The target is an actinomycete protein of the WXG100 family of type VII secretion targets.

Target sequence: MTDQVPNPYRAAMTANRGDARPISDDLKTDLNAAVQAMDNGAWQSRVADTFYTELTGHKTTLTTAAEGVMTEFDDAIEGQEPMVDRDAWQVRWRNL

Starting binder sequence: DKEKFTVEELEELLKILEEAKSNETKKLIKLMDLLYGEKKYKDEDEYEEAYEEWAEKVKSKNVSLFDLINTVEEVLEEKENE

Here is the predicted structure of the unmutated complex.
């Protein structure tokens, strides 16, 4: 009962999730300038309409990927106990 | 249905796409480092398998920025050859 400590591997993953969140959010907005240029009429034609559809499709794919990375973090953290035994691998983990 | 652009406008669009492609690559690499840089693996094979799974999840089967850039370049090239 008394040999448990906060899970340091879980804490490290939680910290990296925090660092990842702004990067993930930025991925969702990277193509906004290109979409804005097209909305402002930089290029108008049937080819441009196909291009616009593909551009916005890629933006959607990036949004799904960015949200997927955050879900991967959430799943990894949920898979870890908040408290672990002092001799658990999470306490002694290192790159090997 | 008429083609409407200036070369300057398409060149600016191309510049925006090139910058987005570079930034996308940097951000994807950083996310990979954060997600898989701390995860413990038994060996190199397990690490490579996890990396490949992540790469598949984040790679798109839709048109890439490379293909979008090529489309704009082809339109500009056709204009120059008129």
């Amino acid at each position: 009962m008394t040999d448990q400590v906060p899970n340091p591997y879980r804490a490290a993953m939680t910290a990296n999730r925090g660092d990842a969140r702004p990067i993930s959010d930025d991925l969702k907005t990277d193509l906004n300038a290109a979409v804005q240029a097209m909305d402002n009429g930089a290029w108008q034609s049937r080819v441009a309409d196909t291009f616009y559809t593909e551009l916005t499709g890629h933006k959607t794919t990036l949004t799904t990927a960015a949200e997927g990375v955050m879900t991967e973090f959430d799943d990894a953290i949920e898979g870890q106990e908040p408290m672990v035994d002092r001799d658990a691998w999470q306490v002694r983990w290192r790159n090997l | 249905d008429k083609e409407k652009f200036t070369v300057e406008e398409l060149e600016e669009l191309l510049k925006i796409l090139e910058e987005a492609k570079s930034n996308e690559t940097k951000k994807l690499i950083k996310l990979m480092d954060l997600l898989y840089g701390e995860k413990k693996y038994k060996d190199e094979d397990e690490y490579e398998e996890a990396y490949e799974e992540w790469a598949e999840k984040v790679k798109s089967k839709n048109v890439s920025l490379f293909d979008l850039i090529n489309t704009v370049e082809e339109v500009l090239e056709e204009k120059e050859n008129e």

All structures are computed, and each effect comes from comparing predicted interfaces rather than from measurement.

The V72F mutation, in the binder's second helix, ranks worse than the starting design. Val72 rests against target Phe51, whereas the larger phenylalanine meets Trp43 instead. Binder Glu3 also loses its hydrogen bonds to target Trp43 and Ser45, suggesting that the ring crowds the neighboring loop contacts. Valine is retained.

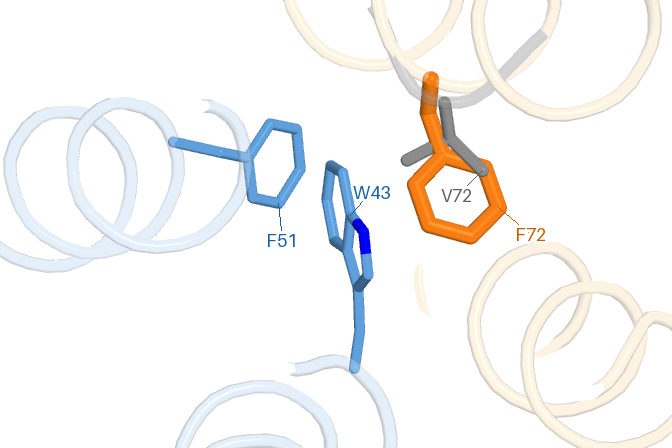
V72F beside target Trp43 and Phe51, with the old side chain in gray, the new one in orange and target residues in blue. These views use one predicted model apiece and draw its polar contacts as dashes; a bond that most other predictions lack is treated as absent in the text.

With E9K, in the first helix, predicted affinity rises. Both glutamate and lysine lie against Ala42 in a target loop, and no new salt bridge appears. The charge reversal may suit the target's net negative charge, but the contacts do not explain the gain. This variant becomes the current lead.

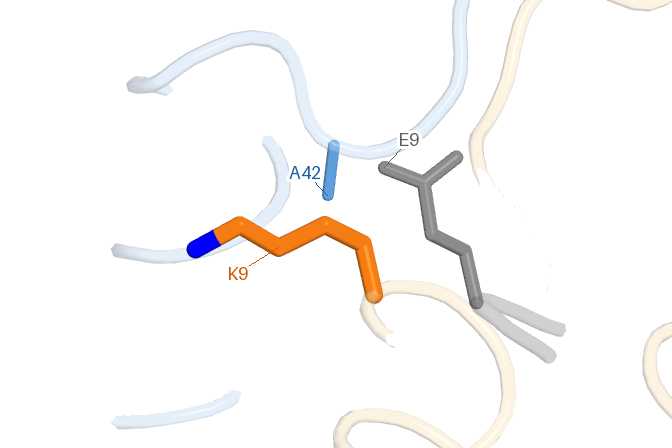
E9K next to target Ala42.

The pair L31R and L65V underperforms the current lead in silico. In the first helix, Arg31 adds a hydrogen bond to target Ser24 but loses Leu27, and it brings a charge into the nonpolar patch formed by target Ala20, Ile23 and Val69. In the second helix, the shorter Val65 gives up contact with target Leu31 and hardly reaches His58. Either change could account for the decline, and both are dropped.

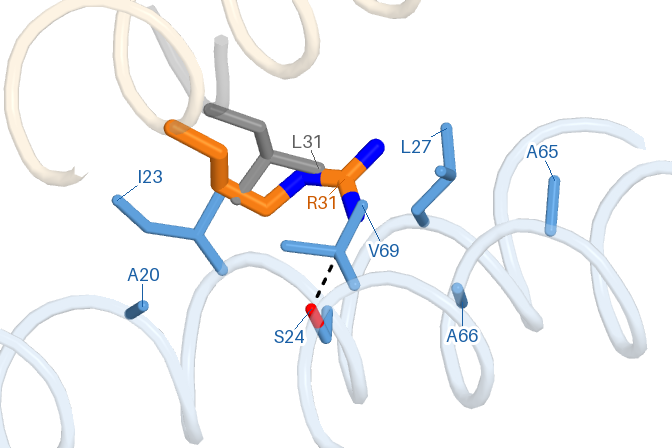
L31R among target Ala20, Ile23, Ser24, Leu27 and Val69.

L68K is predicted to weaken binding. Leu68, in the second helix, sits against target Phe51, Glu54 and Leu55. Lysine forms a salt bridge with Glu54 but no longer reaches Leu55. The ion pair apparently does not repay the loss of hydrophobic contact, and the leucine stays.

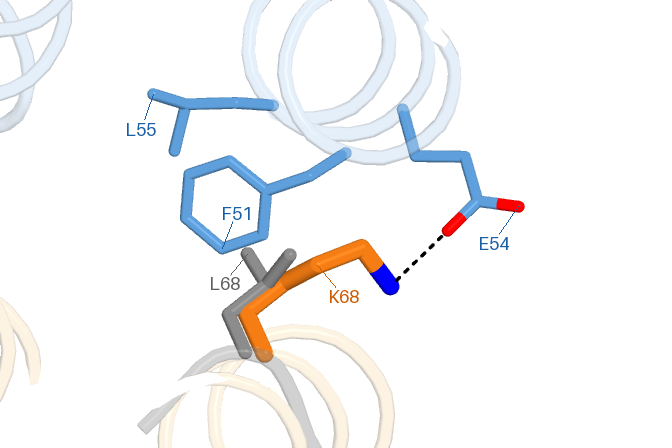
L68K with target Phe51, Glu54 and Leu55.

Together, L13I and S64E outperform the current lead in silico. The branched Ile13, in the first helix, keeps target Phe51 and exchanges Ala34 for Ala37 and Met38. In the second helix, Ser64 only grazes target His58, while the longer glutamate forms a hydrogen bond with it. Nearby, binder Lys61 gains hydrogen bonds to the target's His58 backbone and Thr61. The comparison does not separate the mutations, and both are carried into the current lead.

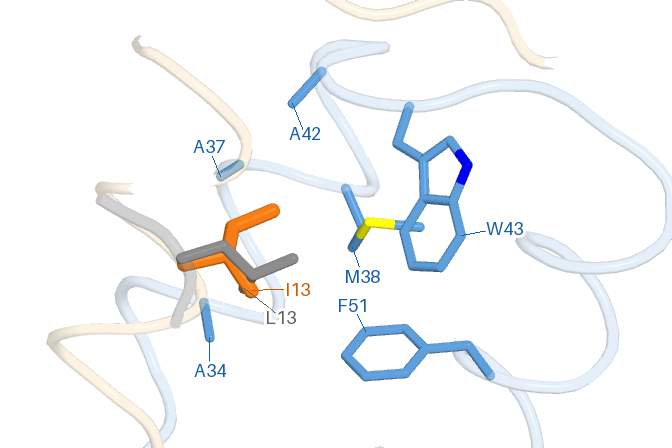
L13I amid target Ala34, Ala37, Met38 and Phe51.

Predicted affinity falls when K27H is combined with E64N. His27, in the first helix, preserves the lysine's contacts with target Ile23, Asp26 and Leu27 but not its salt bridge with Asp30, as expected of a shorter, mostly neutral side chain. Asn64 loses the hydrogen bond to target His58. Each removes a polar interaction, so the cost cannot be assigned to one, and neither is kept.

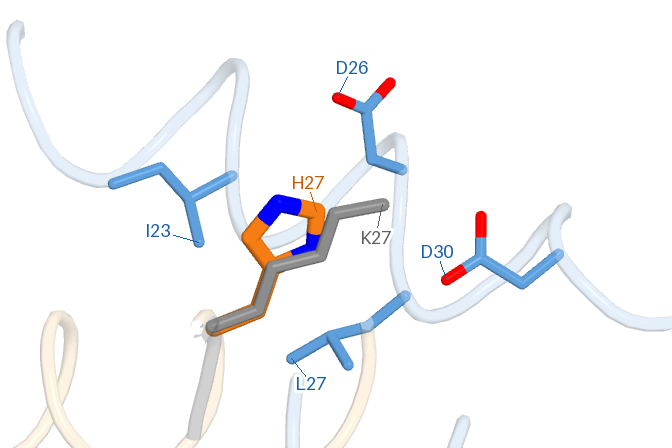
K27H facing target Ile23, Asp26, Leu27 and Asp30.

A variant carrying E38G and L68K ranks far worse than the current lead. Glu38, at the end of the first helix, makes a backbone hydrogen bond to target Trp93 and a salt bridge with Arg94. Glycine makes neither and may also loosen the helix. Lys68 again trades target Leu55 for a salt bridge with Glu54. The decline exceeds that of L68K alone in the earlier lead, suggesting that losing Glu38 adds to it. Both mutations are discarded.

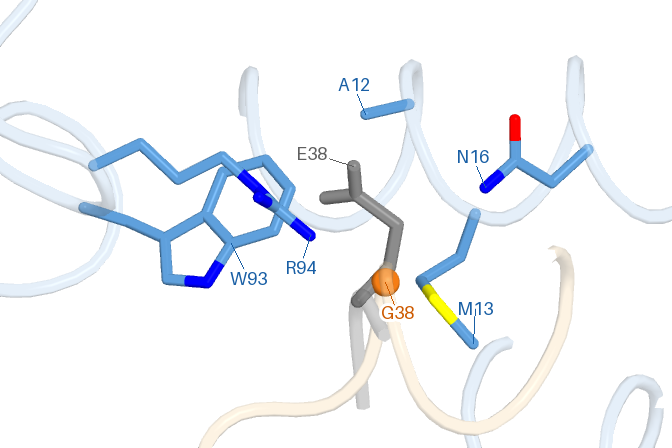
E38G near target Met13, Asn16, Trp93 and Arg94.

On its own, K27L is expected to hurt binding. The binder shifts on the target, and the leucine leaves Asp26 and Asp30 for a largely nonpolar patch comprising Ala20, Ile23, Ser24, Ala66 and Val69. The salt bridge disappears, as does the hydrogen bond from binder Glu24 to target His58. Lys27 plausibly helps hold the first helix in register, and it is retained.

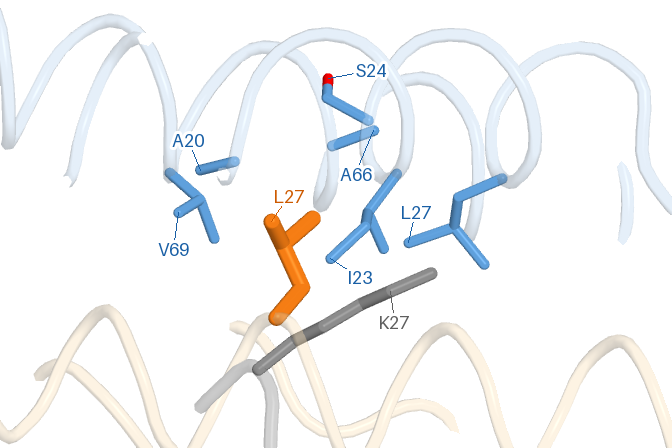
K27L, with the old binder overlaid on the new pose, near target Ala20, Ile23, Ser24, Ala66 and Val69.

Pairing the reversion I13L with L68K produces a large fall in predicted affinity. Leu13 returns to target Ala34 and gives up Ala37 and Met38, while Lys68 once more bridges to Glu54 and misses Leu55. Because L68K alone cost less, isoleucine probably fits position 13 better, although that earlier comparison used a different lead. The current lead is unchanged.

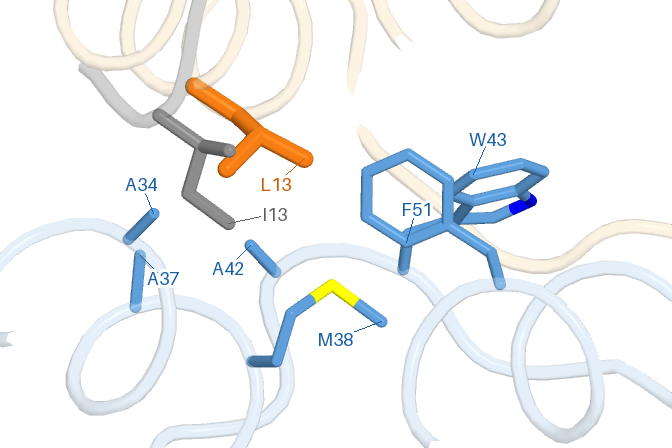
I13L with target Ala34, Ala37, Met38 and Phe51.

L35M with T71Q leaves the ranking about the same. Met35, in the first helix, keeps target Glu72 and Phe73 and touches Met13 in place of Val69. In the second helix, Thr71 makes only marginal contact, whereas glutamine reaches target Phe51 and forms a hydrogen bond with Glu54. These interactions bring no net predicted benefit, and the pair is not adopted.

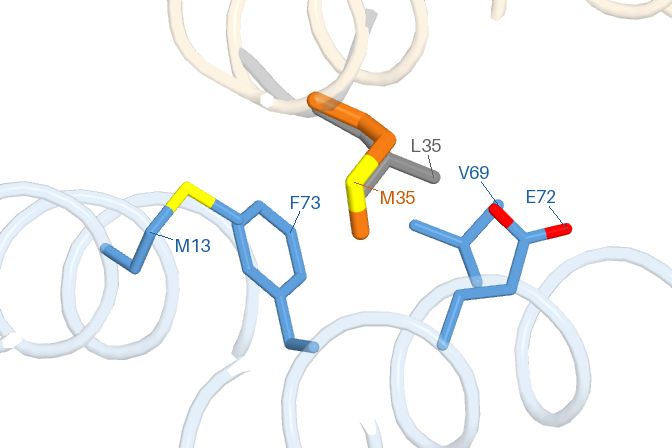
L35M among target Met13, Val69, Glu72 and Phe73.

The combination of E3Q and K9Q is likewise neutral in silico. Gln3, in the binder's N-terminal loop, preserves the hydrogen bonds to target Trp43 and Ser45, and Gln9 still lies against Ala42. Unless opposing effects cancel, neither position needs a charge, so the earlier gain from E9K may reflect removal of the glutamate. Glu3 and Lys9 remain.

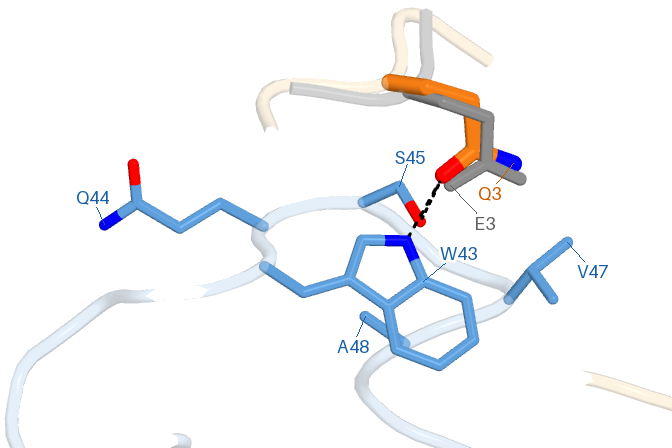
E3Q alongside target Trp43, Gln44, Ser45 and Val47.

L10R and L17F, both in the first helix, are together predicted to weaken binding greatly. Leu10 leans on target Trp43, but arginine finds no stable partner, and binder Glu3 loses its hydrogen bonds to Trp43 and Ser45. Phe17 keeps target Phe51 and adds Ala34 and Leu55. Loss of hydrophobic support at Trp43 is a plausible cause, though crowding by the new ring cannot be excluded. Both leucines are kept.

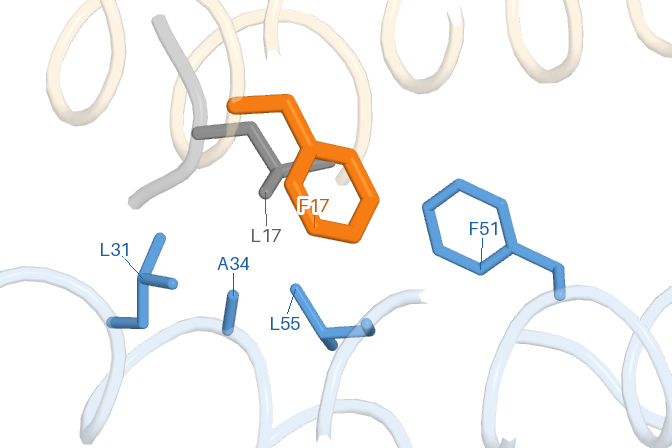
L17F beside target Leu31, Ala34, Phe51 and Leu55.

The variant with L28F and E38P ranks worse. Phe28, in the first helix, maintains contact with target Leu27 and Leu62 and extends to Ala65. Pro38 settles against target Tyr9, Ala12 and Met13 but forfeits the Trp93 hydrogen bond and the Arg94 salt bridge. Those polar losses may outweigh the added nonpolar contact, although the mutations are not tested separately. Neither is carried forward.

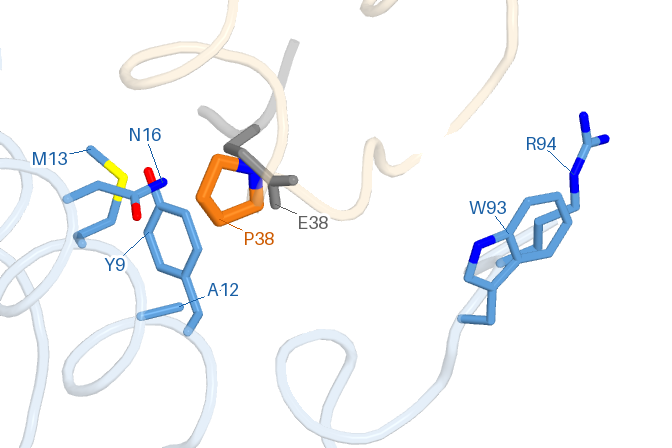
E38P with target Tyr9, Ala12, Met13, Trp93 and Arg94.

Predicted affinity holds steady with I16H. Histidine covers target Ala33 and Ala34 much as isoleucine does from this point on the first helix. These small alanines probably present a shallow surface that accepts different shapes and some polarity. The current lead keeps Ile16.

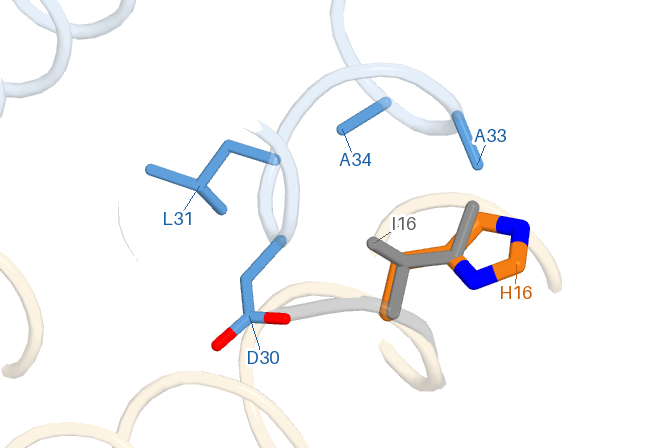
I16H against target Ala33 and Ala34.

L35I makes no appreciable difference to the ranking. Isoleucine reproduces the leucine's contacts with target Val69, Glu72 and Phe73. Taken with the methionine variant, this suggests that the site accepts several medium-sized hydrophobic side chains. Leu35 stays.

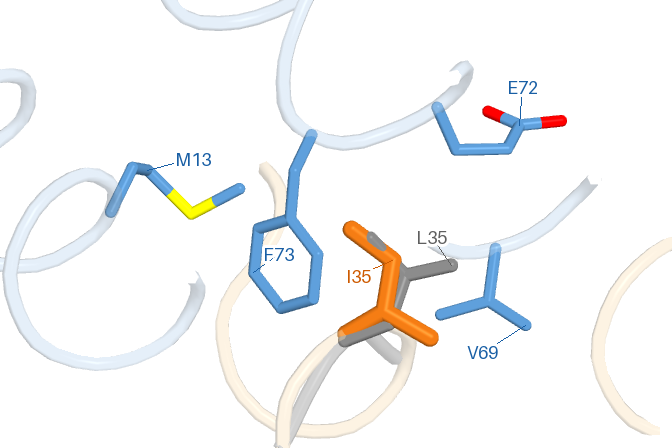
L35I near target Val69, Glu72 and Phe73.

L68Y performs on a par with the current lead in silico. Tyrosine retains target Phe51, Glu54 and Leu55, reaches His58 and forms a hydrogen bond with the Glu54 backbone. Unlike lysine, it preserves the Leu55 contact, which may explain why it is tolerated. The additional interactions yield no predicted gain, and it is not adopted.

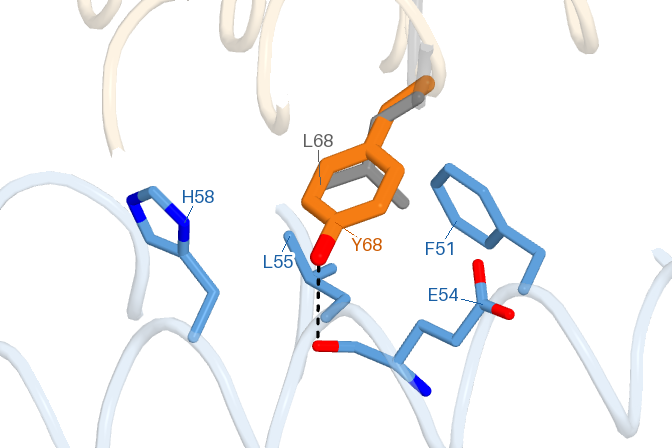
L68Y with target Phe51, Glu54, Leu55 and His58.

E38L together with E64P is expected to hurt binding. Leu38 touches target Ala12, Met13, Asn16 and Trp93 and makes a backbone hydrogen bond to Tyr9, but it cannot pair with Arg94. Pro64 loses the hydrogen bond to target His58 and may distort the second helix. The individual costs are unresolved, and both glutamates are retained.

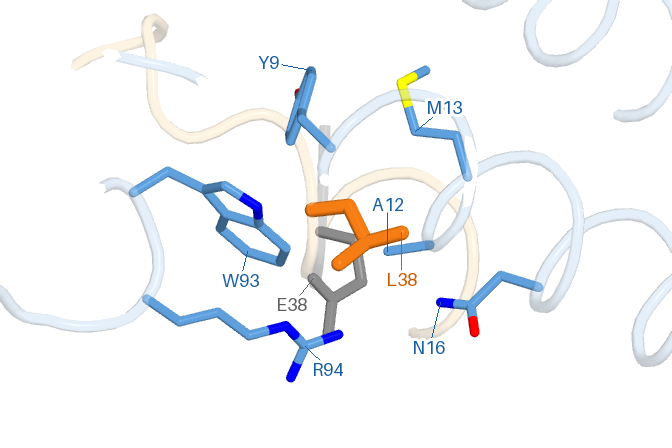
E38L among target Tyr9, Ala12, Met13, Asn16, Trp93 and Arg94.

K27R leaves predicted affinity essentially unchanged. Arginine keeps the contacts with target Ile23, Asp26 and Leu27 and forms salt bridges with Asp26 as well as Asp30. Set against the histidine and leucine variants, this points to a preference for a long, positively charged side chain, with no evident reward for the extra pairing. Lys27 remains.

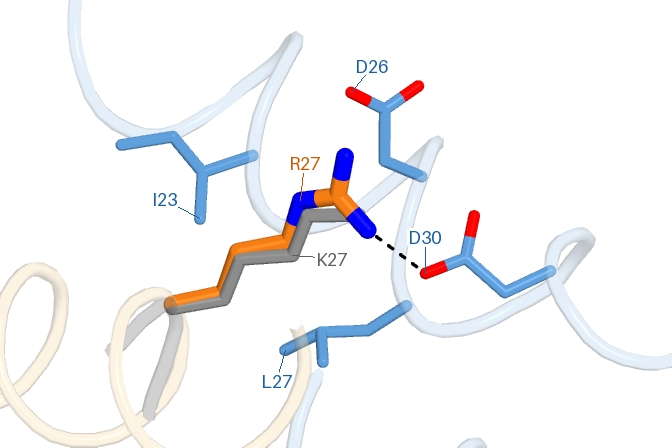
K27R facing target Ile23, Asp26, Leu27 and Asp30.

The best design overall is the current lead, which carries E9K, L13I and S64E. It ranks far better than the starting design, and its interface is predicted with confidence.

Final binder sequence: DKEKFTVEKLEEILKILEEAKSNETKKLIKLMDLLYGEKKYKDEDEYEEAYEEWAEKVKSKNVELFDLINTVEEVLEEKENE

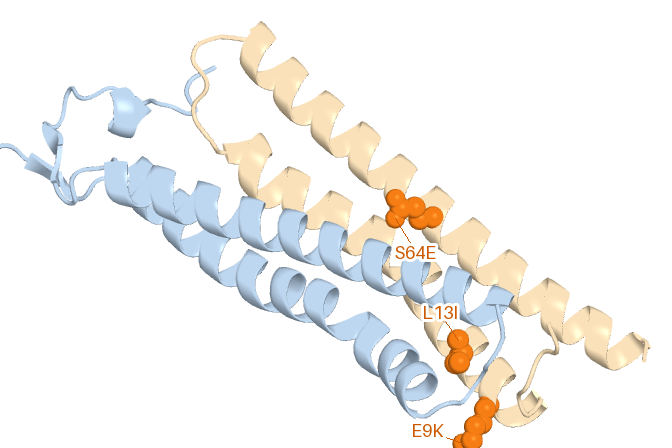
The final complex, with the target in pale blue, the binder in pale orange and the side chains that differ from the start as orange spheres.

Against this target, the predictions favor a hydrophobic contact surface secured by well-placed polar residues. Binder Leu10 supports target Trp43, while Ile13, Leu17, Leu68 and Val72 gather around Phe51. Isoleucine appears preferable at position 13, valine is favored over phenylalanine at 72, and position 68 suits leucine or tyrosine, both of which reach target Leu55. Further along, binder Leu31 and a medium-sized hydrophobic residue at 35 cover target Ile23, Val69 and Phe73.

Among the polar positions, the predictions favor lysine or arginine at binder position 27, opposite target Asp30. They also support glutamate at 38 for target Arg94 and at 64 for His58, although that evidence comes from paired mutations. Glutamate or glutamine at position 3 maintains the hydrogen bonds to the target's Trp43–Ser45 loop. Lysine is favored over glutamate at position 9, where glutamine also seems acceptable, and position 16 tolerates histidine.

The changes to avoid, on these predictions, are lysine at 68 and probably arginine at 10 or 31, all of which put charge against nonpolar target surface, along with substitutions that break the salt bridges or disturb the Trp43 loop contacts. An added hydrogen bond or salt bridge is not in itself enough to raise predicted affinity.